User: What surface does this minibinder cover on its target, an SRPBCC family protein from Actinomycetes?

Target sequence: MPLPIVGTLFYSGPPLHVLHDDYAKQGRIDDRAPVVAAAEVDVDAPPATVWRLLSDVAAWPSWNTDIKSVTLDPAVAVDAAFHWKNGASSIRSRFAVVAAERELTWTGVSTGIRAVHRNTLEPLPGGGVRLRSEESMAAPLIGVIFPSGVLQRSLRKWVEQLKRTAEAA

Starting binder: MKKKKEEAKKELEEELKSLDEGYEKFKKNHRDDGGVDEDNEKLFDLMEIVYRFVRRKLVEELEKKEKQ

Predicted starting complex, target first:
Amino acid sequence: MPLPIVGTLFYSGPPLHVLHDDYAKQGRIDDRAPVVAAAEVDVDAPPATVWRLLSDVAAWPSWNTDIKSVTLDPAVAVDAAFHWKNGASSIRSRFAVVAAERELTWTGVSTGIRAVHRNTLEPLPGGGVRLRSEESMAAPLIGVIFPSGVLQRSLRKWVEQLKRTAEAA
Amino acid sequence: MKKKKEEAKKELEEELKSLDEGYEKFKKNHRDDGGVDEDNEKLFDLMEIVYRFVRRKLVEELEKKEKQ
């Protein structure tokens, strides 16, 4: 039997409020999730510039080619909700960490999938910033449809598009 | 040996049960998340196709063990 059926593949993750309060707000993704990835780039731009692009979620479609829309009401704040469309997915999210120029993290749900997306900024000597993005996605068998390698490439695109936009500003 | 064959069969039966229970929980989570829009319904349908495929492969493996 060649099917890669392991306990992680059937894993649905913790309830959303636990994922939000005990993982996302604590600086962690769900490392047990069937789909986990990270990407990181060094950005030759001030942290404030990168932070503005990251935290202005309503403007994400202007620089990210996959994001169709974002509805935010009223503002980016801890526990504030936003609804957005990324490719073929409609996602409802809540901010878990909003730490200016240091971290933007949210939890999200779509189609029974539970996700944490954590973005951190680390100042570099010489005035730049290291942008790291990491994400976990949990639902049974989600790794068949959306393997960790696919997520990793999506996060790479996310950080690279943000990098290019920040450096061109 | 017959004992090894029975243990392998029981392991497949447990995997099948775990798959079915996990998928039922996934369907419940989808309902409890409060919404279906057209885009998410397509993904939900794709998850069902994947579930049915994986389930069929497990059943096929179980049938092989019964035949042997």

Expert: Its two helices and their connecting loop cover a hydrophobic patch, including target Phe10, Pro140, Leu141 and Ile145, and a more polar strand surface bearing Ser90, Ser110, Thr111 and Arg114. All structures and binding outcomes here are computational estimates, and none has been measured.

User: What does p.His30Phe do in the first round?

Expert: Binder His30, in the first helix, rests against target Thr111. The edit is predicted to impair binding, so the starting design remains the reference, the best design so far, on which each edit is made. The variant cannot be placed reliably on the target, which leaves the cause unclear.

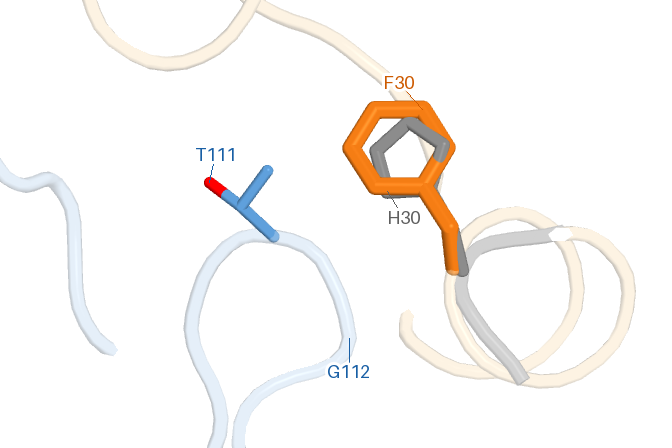
Binder edit p.His30Phe is shown near target Thr111 and Gly112, with the old side chain gray, the new one orange and target residues blue. These views use one predicted model apiece and draw its polar contacts as dashes; the discussion ignores those that don't recur across predictions.

User: And p.Asn40Val?

Expert: Binder Asn40, in the second helix, hydrogen-bonds to target Ser110 and the Ser90 backbone. Computed binding goes down, and the edit is dropped. No dependable binding geometry emerges, but valine's side chain cannot make those hydrogen bonds, a plausible cause.

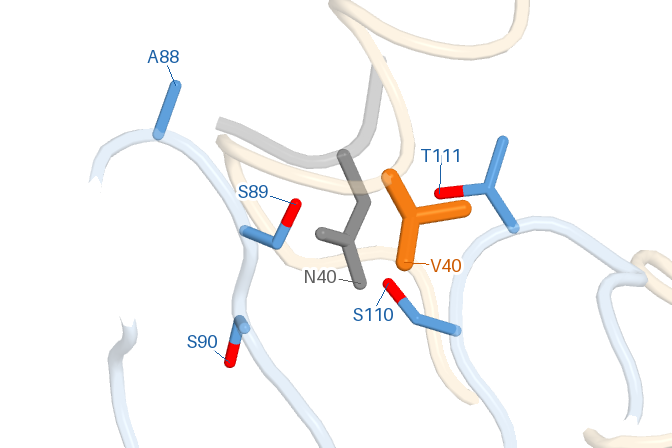
The p.Asn40Val variant is overlaid on the earlier pose near target Ser90, Ser110 and Thr111.

User: What about p.Lys64Arg?

Expert: Binder Lys64, late in the second helix, has no consistent target contact. Computed binding stays about the same, and the reference stands. Arginine finds no partner either, probably explaining the indifference, although binder Lys25 loses contact with target Ser12.

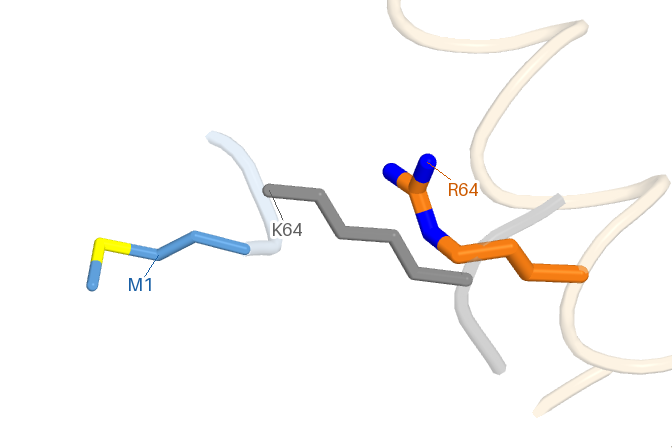
Binder edit p.Lys64Arg is shown with target Met1.

User: How does p.Leu19Gly fare?

Expert: Binder Leu19, in the first helix, lies against target Phe10 and Leu141. Computed binding goes up, making this the reference. Glycine only grazes Phe10, but binder Tyr51 and Leu58 now meet that ring, and the binder's Gly22 backbone hydrogen-bonds to target Ser12. Removing bulk may let both helices settle more favorably around Phe10.

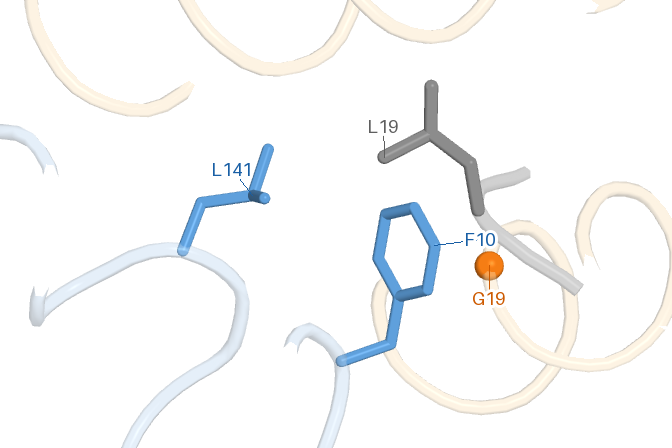
Binder edit p.Leu19Gly is shown beside target Phe10 and Leu141.

User: What happens with p.Asn29Glu?

Expert: Binder Asn29, in the first helix, touches target Gly112 and hydrogen-bonds to Arg114. The edit is predicted to impair binding and is not kept. Glutamate forms a salt bridge with Arg114, but binder Asp33 loses its own, and binder Gly22 and Lys25 lose their contacts with target Ser12. The new charge pair seems to displace an existing one.

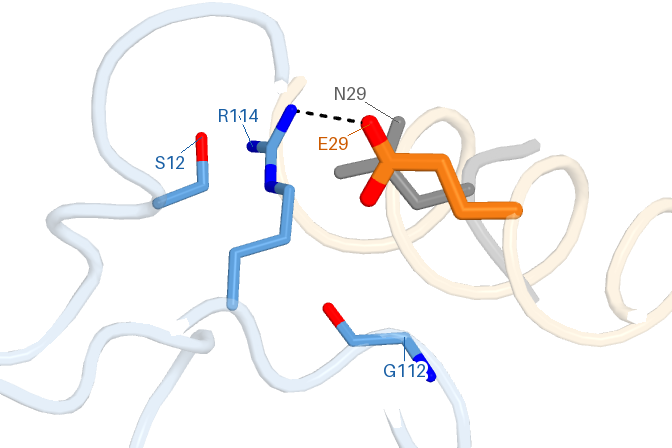
Binder edit p.Asn29Glu is shown with target Ser12, Gly112 and Arg114.

User: And p.Gly19Leu/p.His30Tyr together?

Expert: Binder Gly19 skims target Phe10, while binder His30 meets target Thr111. Computed binding goes down, so neither edit stays. Leucine regains target Phe10 and Leu141, and tyrosine touches Thr111 and Gly112. However, binder Leu58 leaves Phe10, and binder Asn29 and Asp33 lose contacts with Gly112. Undoing the favorable glycine could explain the decline, so tyrosine's share is uncertain.

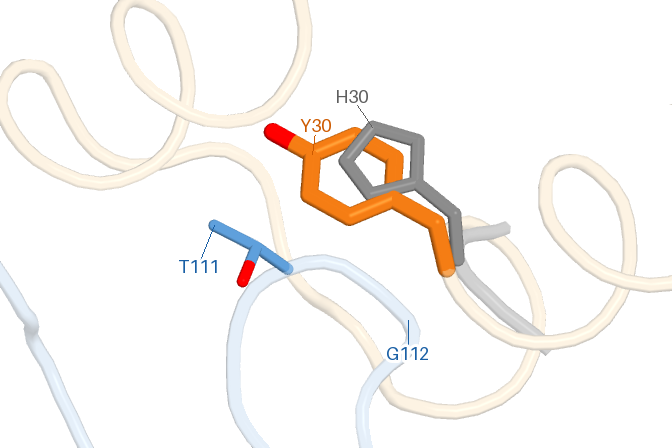
Binder edit p.His30Tyr is shown beside target Thr111 and Gly112.

User: What does p.Gly22Ala do?

Expert: Binder Gly22, in the first helix, hydrogen-bonds through its backbone to target Ser12. Alanine is predicted to improve binding and joins the reference. It contacts target Pro140 in place of that bond, while binder Asp37 loses a hydrogen bond to target Ser90. The methyl group probably suits the nonpolar proline ring, and alanine may also steady the helix.

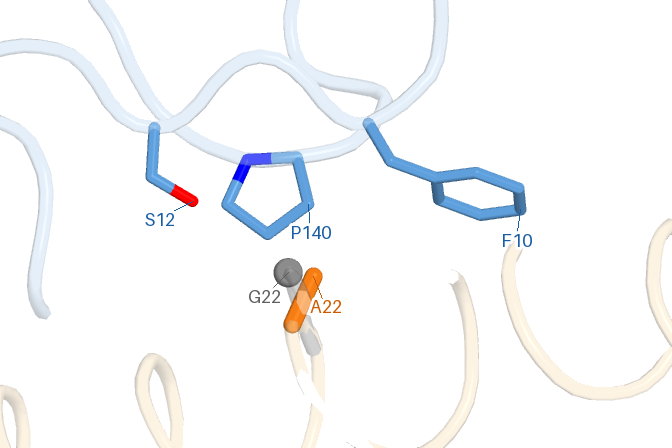
Binder edit p.Gly22Ala is shown with target Phe10, Ser12 and Pro140.

User: How about p.Gly19Trp?

Expert: Binder Gly19 has just a glancing contact with target Phe10. Computed binding goes down sharply, and glycine stays. Tryptophan reaches target Leu9, Phe10 and Leu141, but binder Ala22 shifts from target Pro140 to Leu141, and binder Glu15 and Phe26 lose target Phe10 and Gly112, respectively. As with leucine, bulk here appears to gain local contact at the expense of the wider fit.

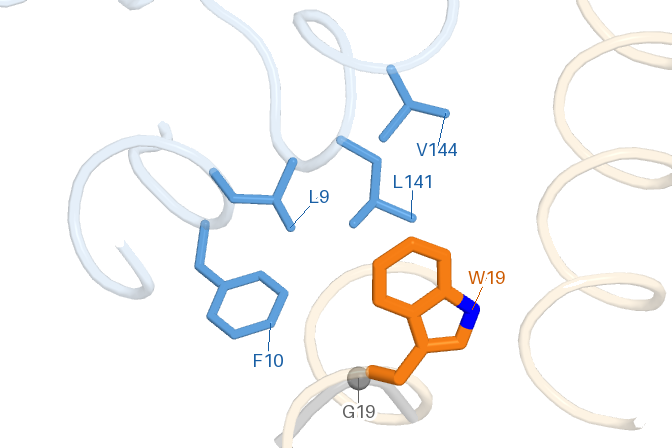
Binder edit p.Gly19Trp is shown near target Leu9, Phe10 and Leu141, with the old binder overlaid on the new pose.

User: What comes of p.Gly35Leu/p.Leu43Met?

Expert: Binder Gly35, in the loop, has no lasting target contact, and Leu43, in the second helix, touches target Thr111. Computed binding goes up, and both edits enter the reference. Leu35 lies against target Ile91 and Val109, while Met43 spans target Thr111 and Ile145. Binder Glu15, Asp37 and Asp39 gain polar contacts, though Asp33 loses its hydrogen bond to target Gly112. Added hydrophobic contact is a likely reason, but neither edit can be credited alone.

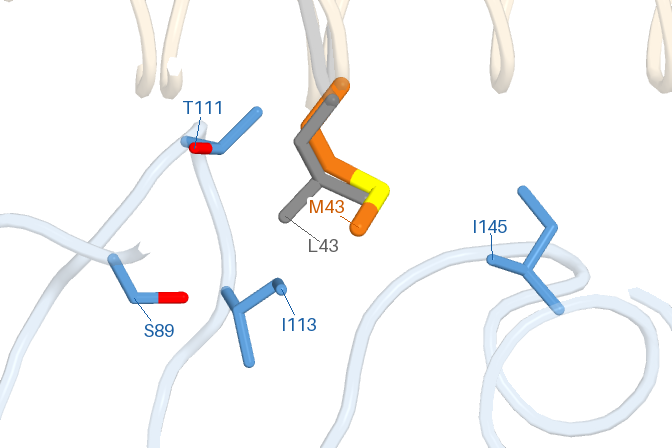
Binder edit p.Leu43Met is shown among target Ser89, Thr111, Ile113 and Ile145.

User: And p.Glu15Ala/p.Asp39Gly?

Expert: Binder Glu15, in the first helix, touches target Val6 and Phe10 and hydrogen-bonds to the Gly7 backbone. Binder Asp39, in the second, touches target Ala88 and forms a salt bridge with Lys85. The pair is predicted to improve binding and is carried into the reference. Ala15 only brushes Val6 and Phe10, while Gly39 makes a backbone-to-backbone hydrogen bond with Ala88. Binder Asn29 and Asp33 regain target Gly112, though a few other contacts disappear. Smaller side chains may allow a closer backbone approach, but their separate effects are unknown.

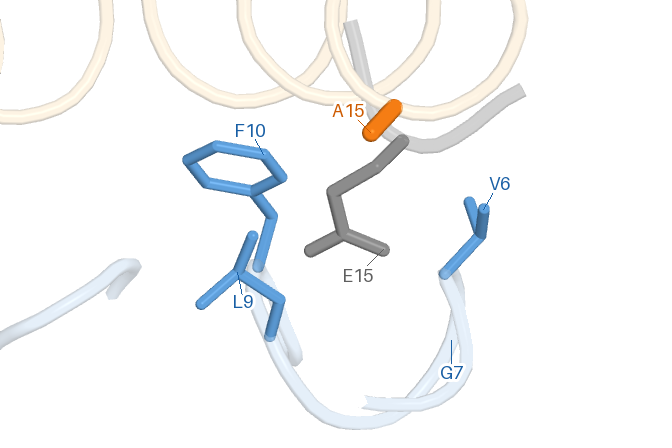
Binder edit p.Glu15Ala is shown with target Val6, Gly7, Leu9 and Phe10.

User: What does p.Leu46Ala change?

Expert: Binder Leu46, in the second helix, leans on target Ile145. Computed binding is essentially unchanged, so the reference keeps leucine. Alanine still reaches Ile145, and binder Met47 picks up target Ala139, which may offset the lost bulk.

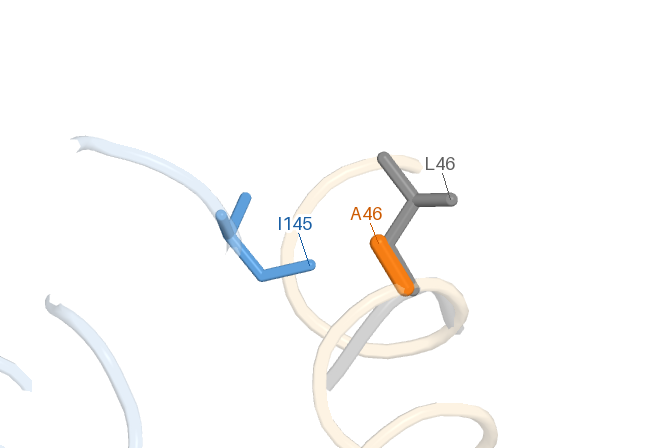
Binder edit p.Leu46Ala is shown beside target Ile145.

User: How does the round with p.Asn29Arg go?

Expert: Binder Asn29 contacts target Gly112 and Arg114, hydrogen-bonding to the latter. Computed binding holds about level, and asparagine stays. Arginine hydrogen-bonds to the backbones of target Ser12 and Pro14 but puts its positive charge near Arg114. Repulsion may cancel the benefit of the new bonds.

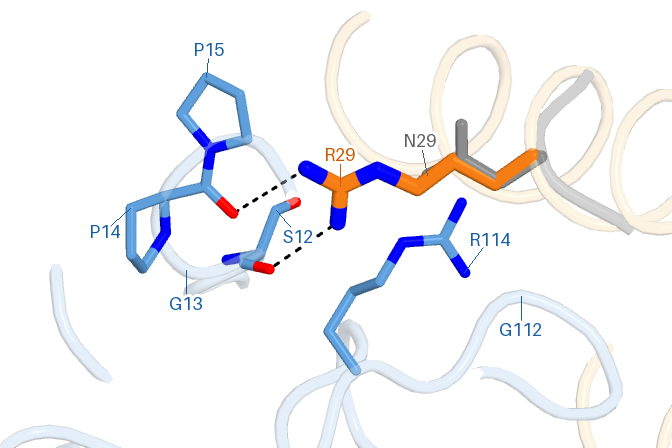
Binder edit p.Asn29Arg is shown with target Ser12, Pro14, Gly112 and Arg114.

User: What about p.Asp45Asn?

Expert: Binder Asp45, in the second helix, lacks a regular partner on the target. The edit has little predicted effect on binding and is left out. Asparagine also makes no persistent contact, so this charge probably matters little to the interface.

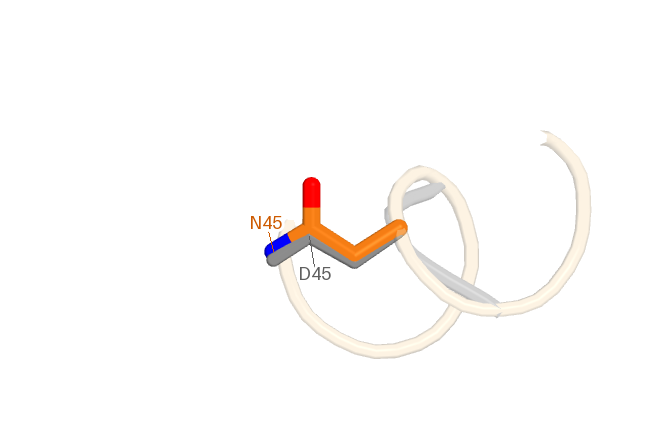
Binder edit p.Asp45Asn is shown with no target residue close enough to draw.

User: And p.Lys25Leu?

Expert: Binder Lys25, in the first helix, just reaches target Gly13. Computed binding hardly moves, leaving the reference as it is. Leucine merely brushes target Ser12, apparently finding little nonpolar surface to cover.

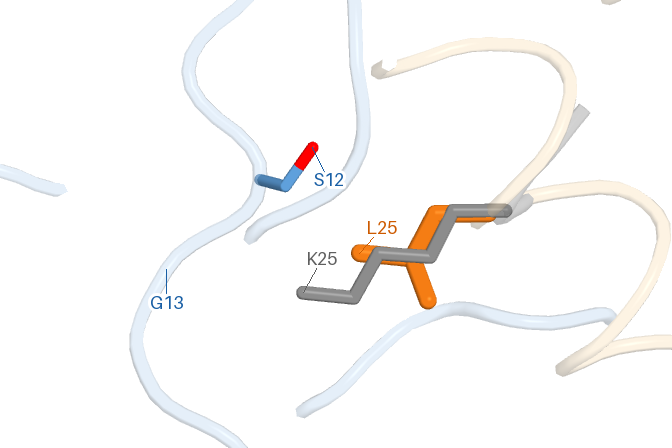
Binder edit p.Lys25Leu is shown near target Ser12 and Gly13.

User: What happens with p.Val50Ala?

Expert: Binder Val50, in the second helix, sits against target Leu141, Val144 and Ile145. Computed binding remains similar, and valine is retained. Alanine keeps only faint contact with Leu141 and Ile145, but binder Met47 gains target Ala139 and Leu141, possibly compensating.

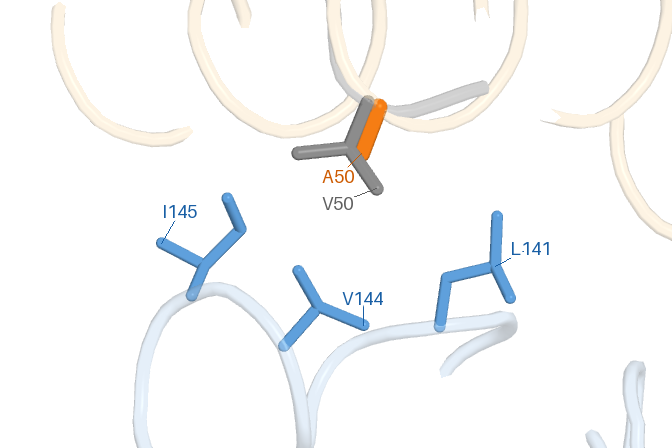
Binder edit p.Val50Ala is shown with target Leu141, Val144 and Ile145.

User: How does p.Ala22His/p.Met47Ile fare?

Expert: Binder Ala22 touches target Pro140, and binder Met47, in the second helix, contacts target Ile142 and Ile145. Together the edits are predicted to impair binding, and neither is kept. Histidine touches target Phe10 and hydrogen-bonds to its backbone and to Ser12, but gives up Pro140. Isoleucine keeps only Ile145. Binder Met43 picks up Ile142, while binder Val54 loses target Leu141. A bulkier residue at 22 or a branched one at 47 could disturb the hydrophobic fit, and this round cannot separate them.

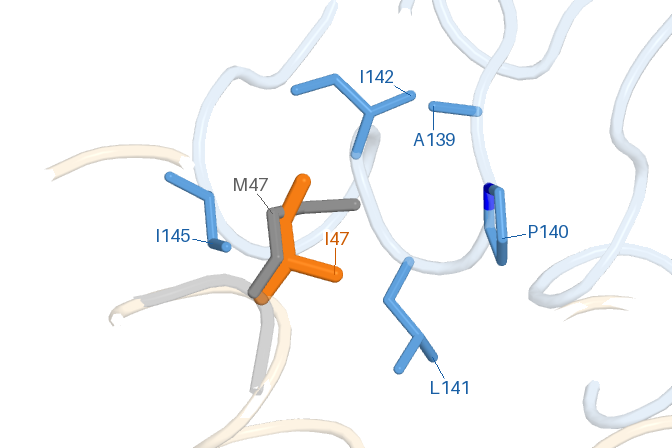
Binder edit p.Met47Ile is shown near target Pro140, Leu141, Ile142 and Ile145.

User: Which design is best overall, and what does this target want from a binder?

Expert: The best carries p.Glu15Ala/p.Leu19Gly/p.Gly22Ala/p.Gly35Leu/p.Asp39Gly/p.Leu43Met. Its computed binding is far above that of the starting design, and its interface is predicted with confidence.

Final binder: MKKKKEEAKKELEEALKSGDEAYEKFKKNHRDDGLVDEGNEKMFDLMEIVYRFVRRKLVEELEKKEKQ

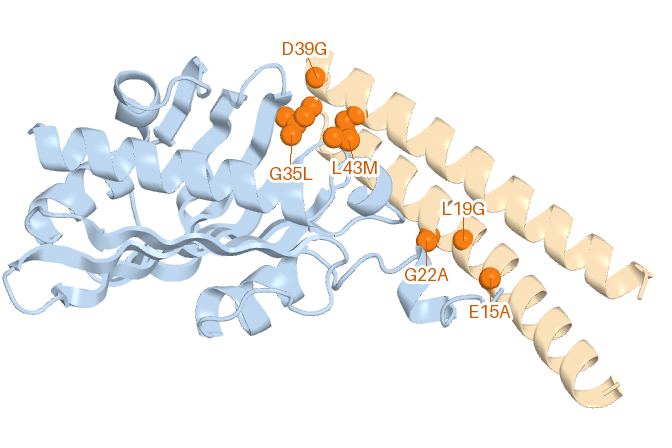
The whole final complex is shown with the target pale blue, the binder pale orange and side chains that differ from the start as orange spheres.

The predictions favor nonpolar side chains over the target's hydrophobic patch. Binder Met43, Leu46, Met47, Val50, Val54 and Leu58 cover the surface running from target Ile145 through Leu141 to Phe10, although either 46 or 50 tolerates alanine. Binder Ala22 and Phe26 meet target Pro140, and binder Leu35, introduced together with Met43, extends the coverage to target Ile91 and Val109.

Along the strands, they favor polar partners: binder Asn40 for target Ser90, Ser110 and Thr111, binder Asp37 for target Lys85 and Ser90, and binder Asn29 and Asp33 for target Arg114. They also favor small binder residues, namely glycine at 19, alanine at 22 and, as a pair, alanine at 15 with glycine at 39.

In the binder, the predictions argue against bulk at 19, especially tryptophan, and against valine at 40, phenylalanine at 30, a potentially competing glutamate at 29, and histidine at 22 combined with isoleucine at 47. The edits at peripheral positions 25, 45 and 64 offer little. On this target, a new contact is worth weighing against those it costs elsewhere.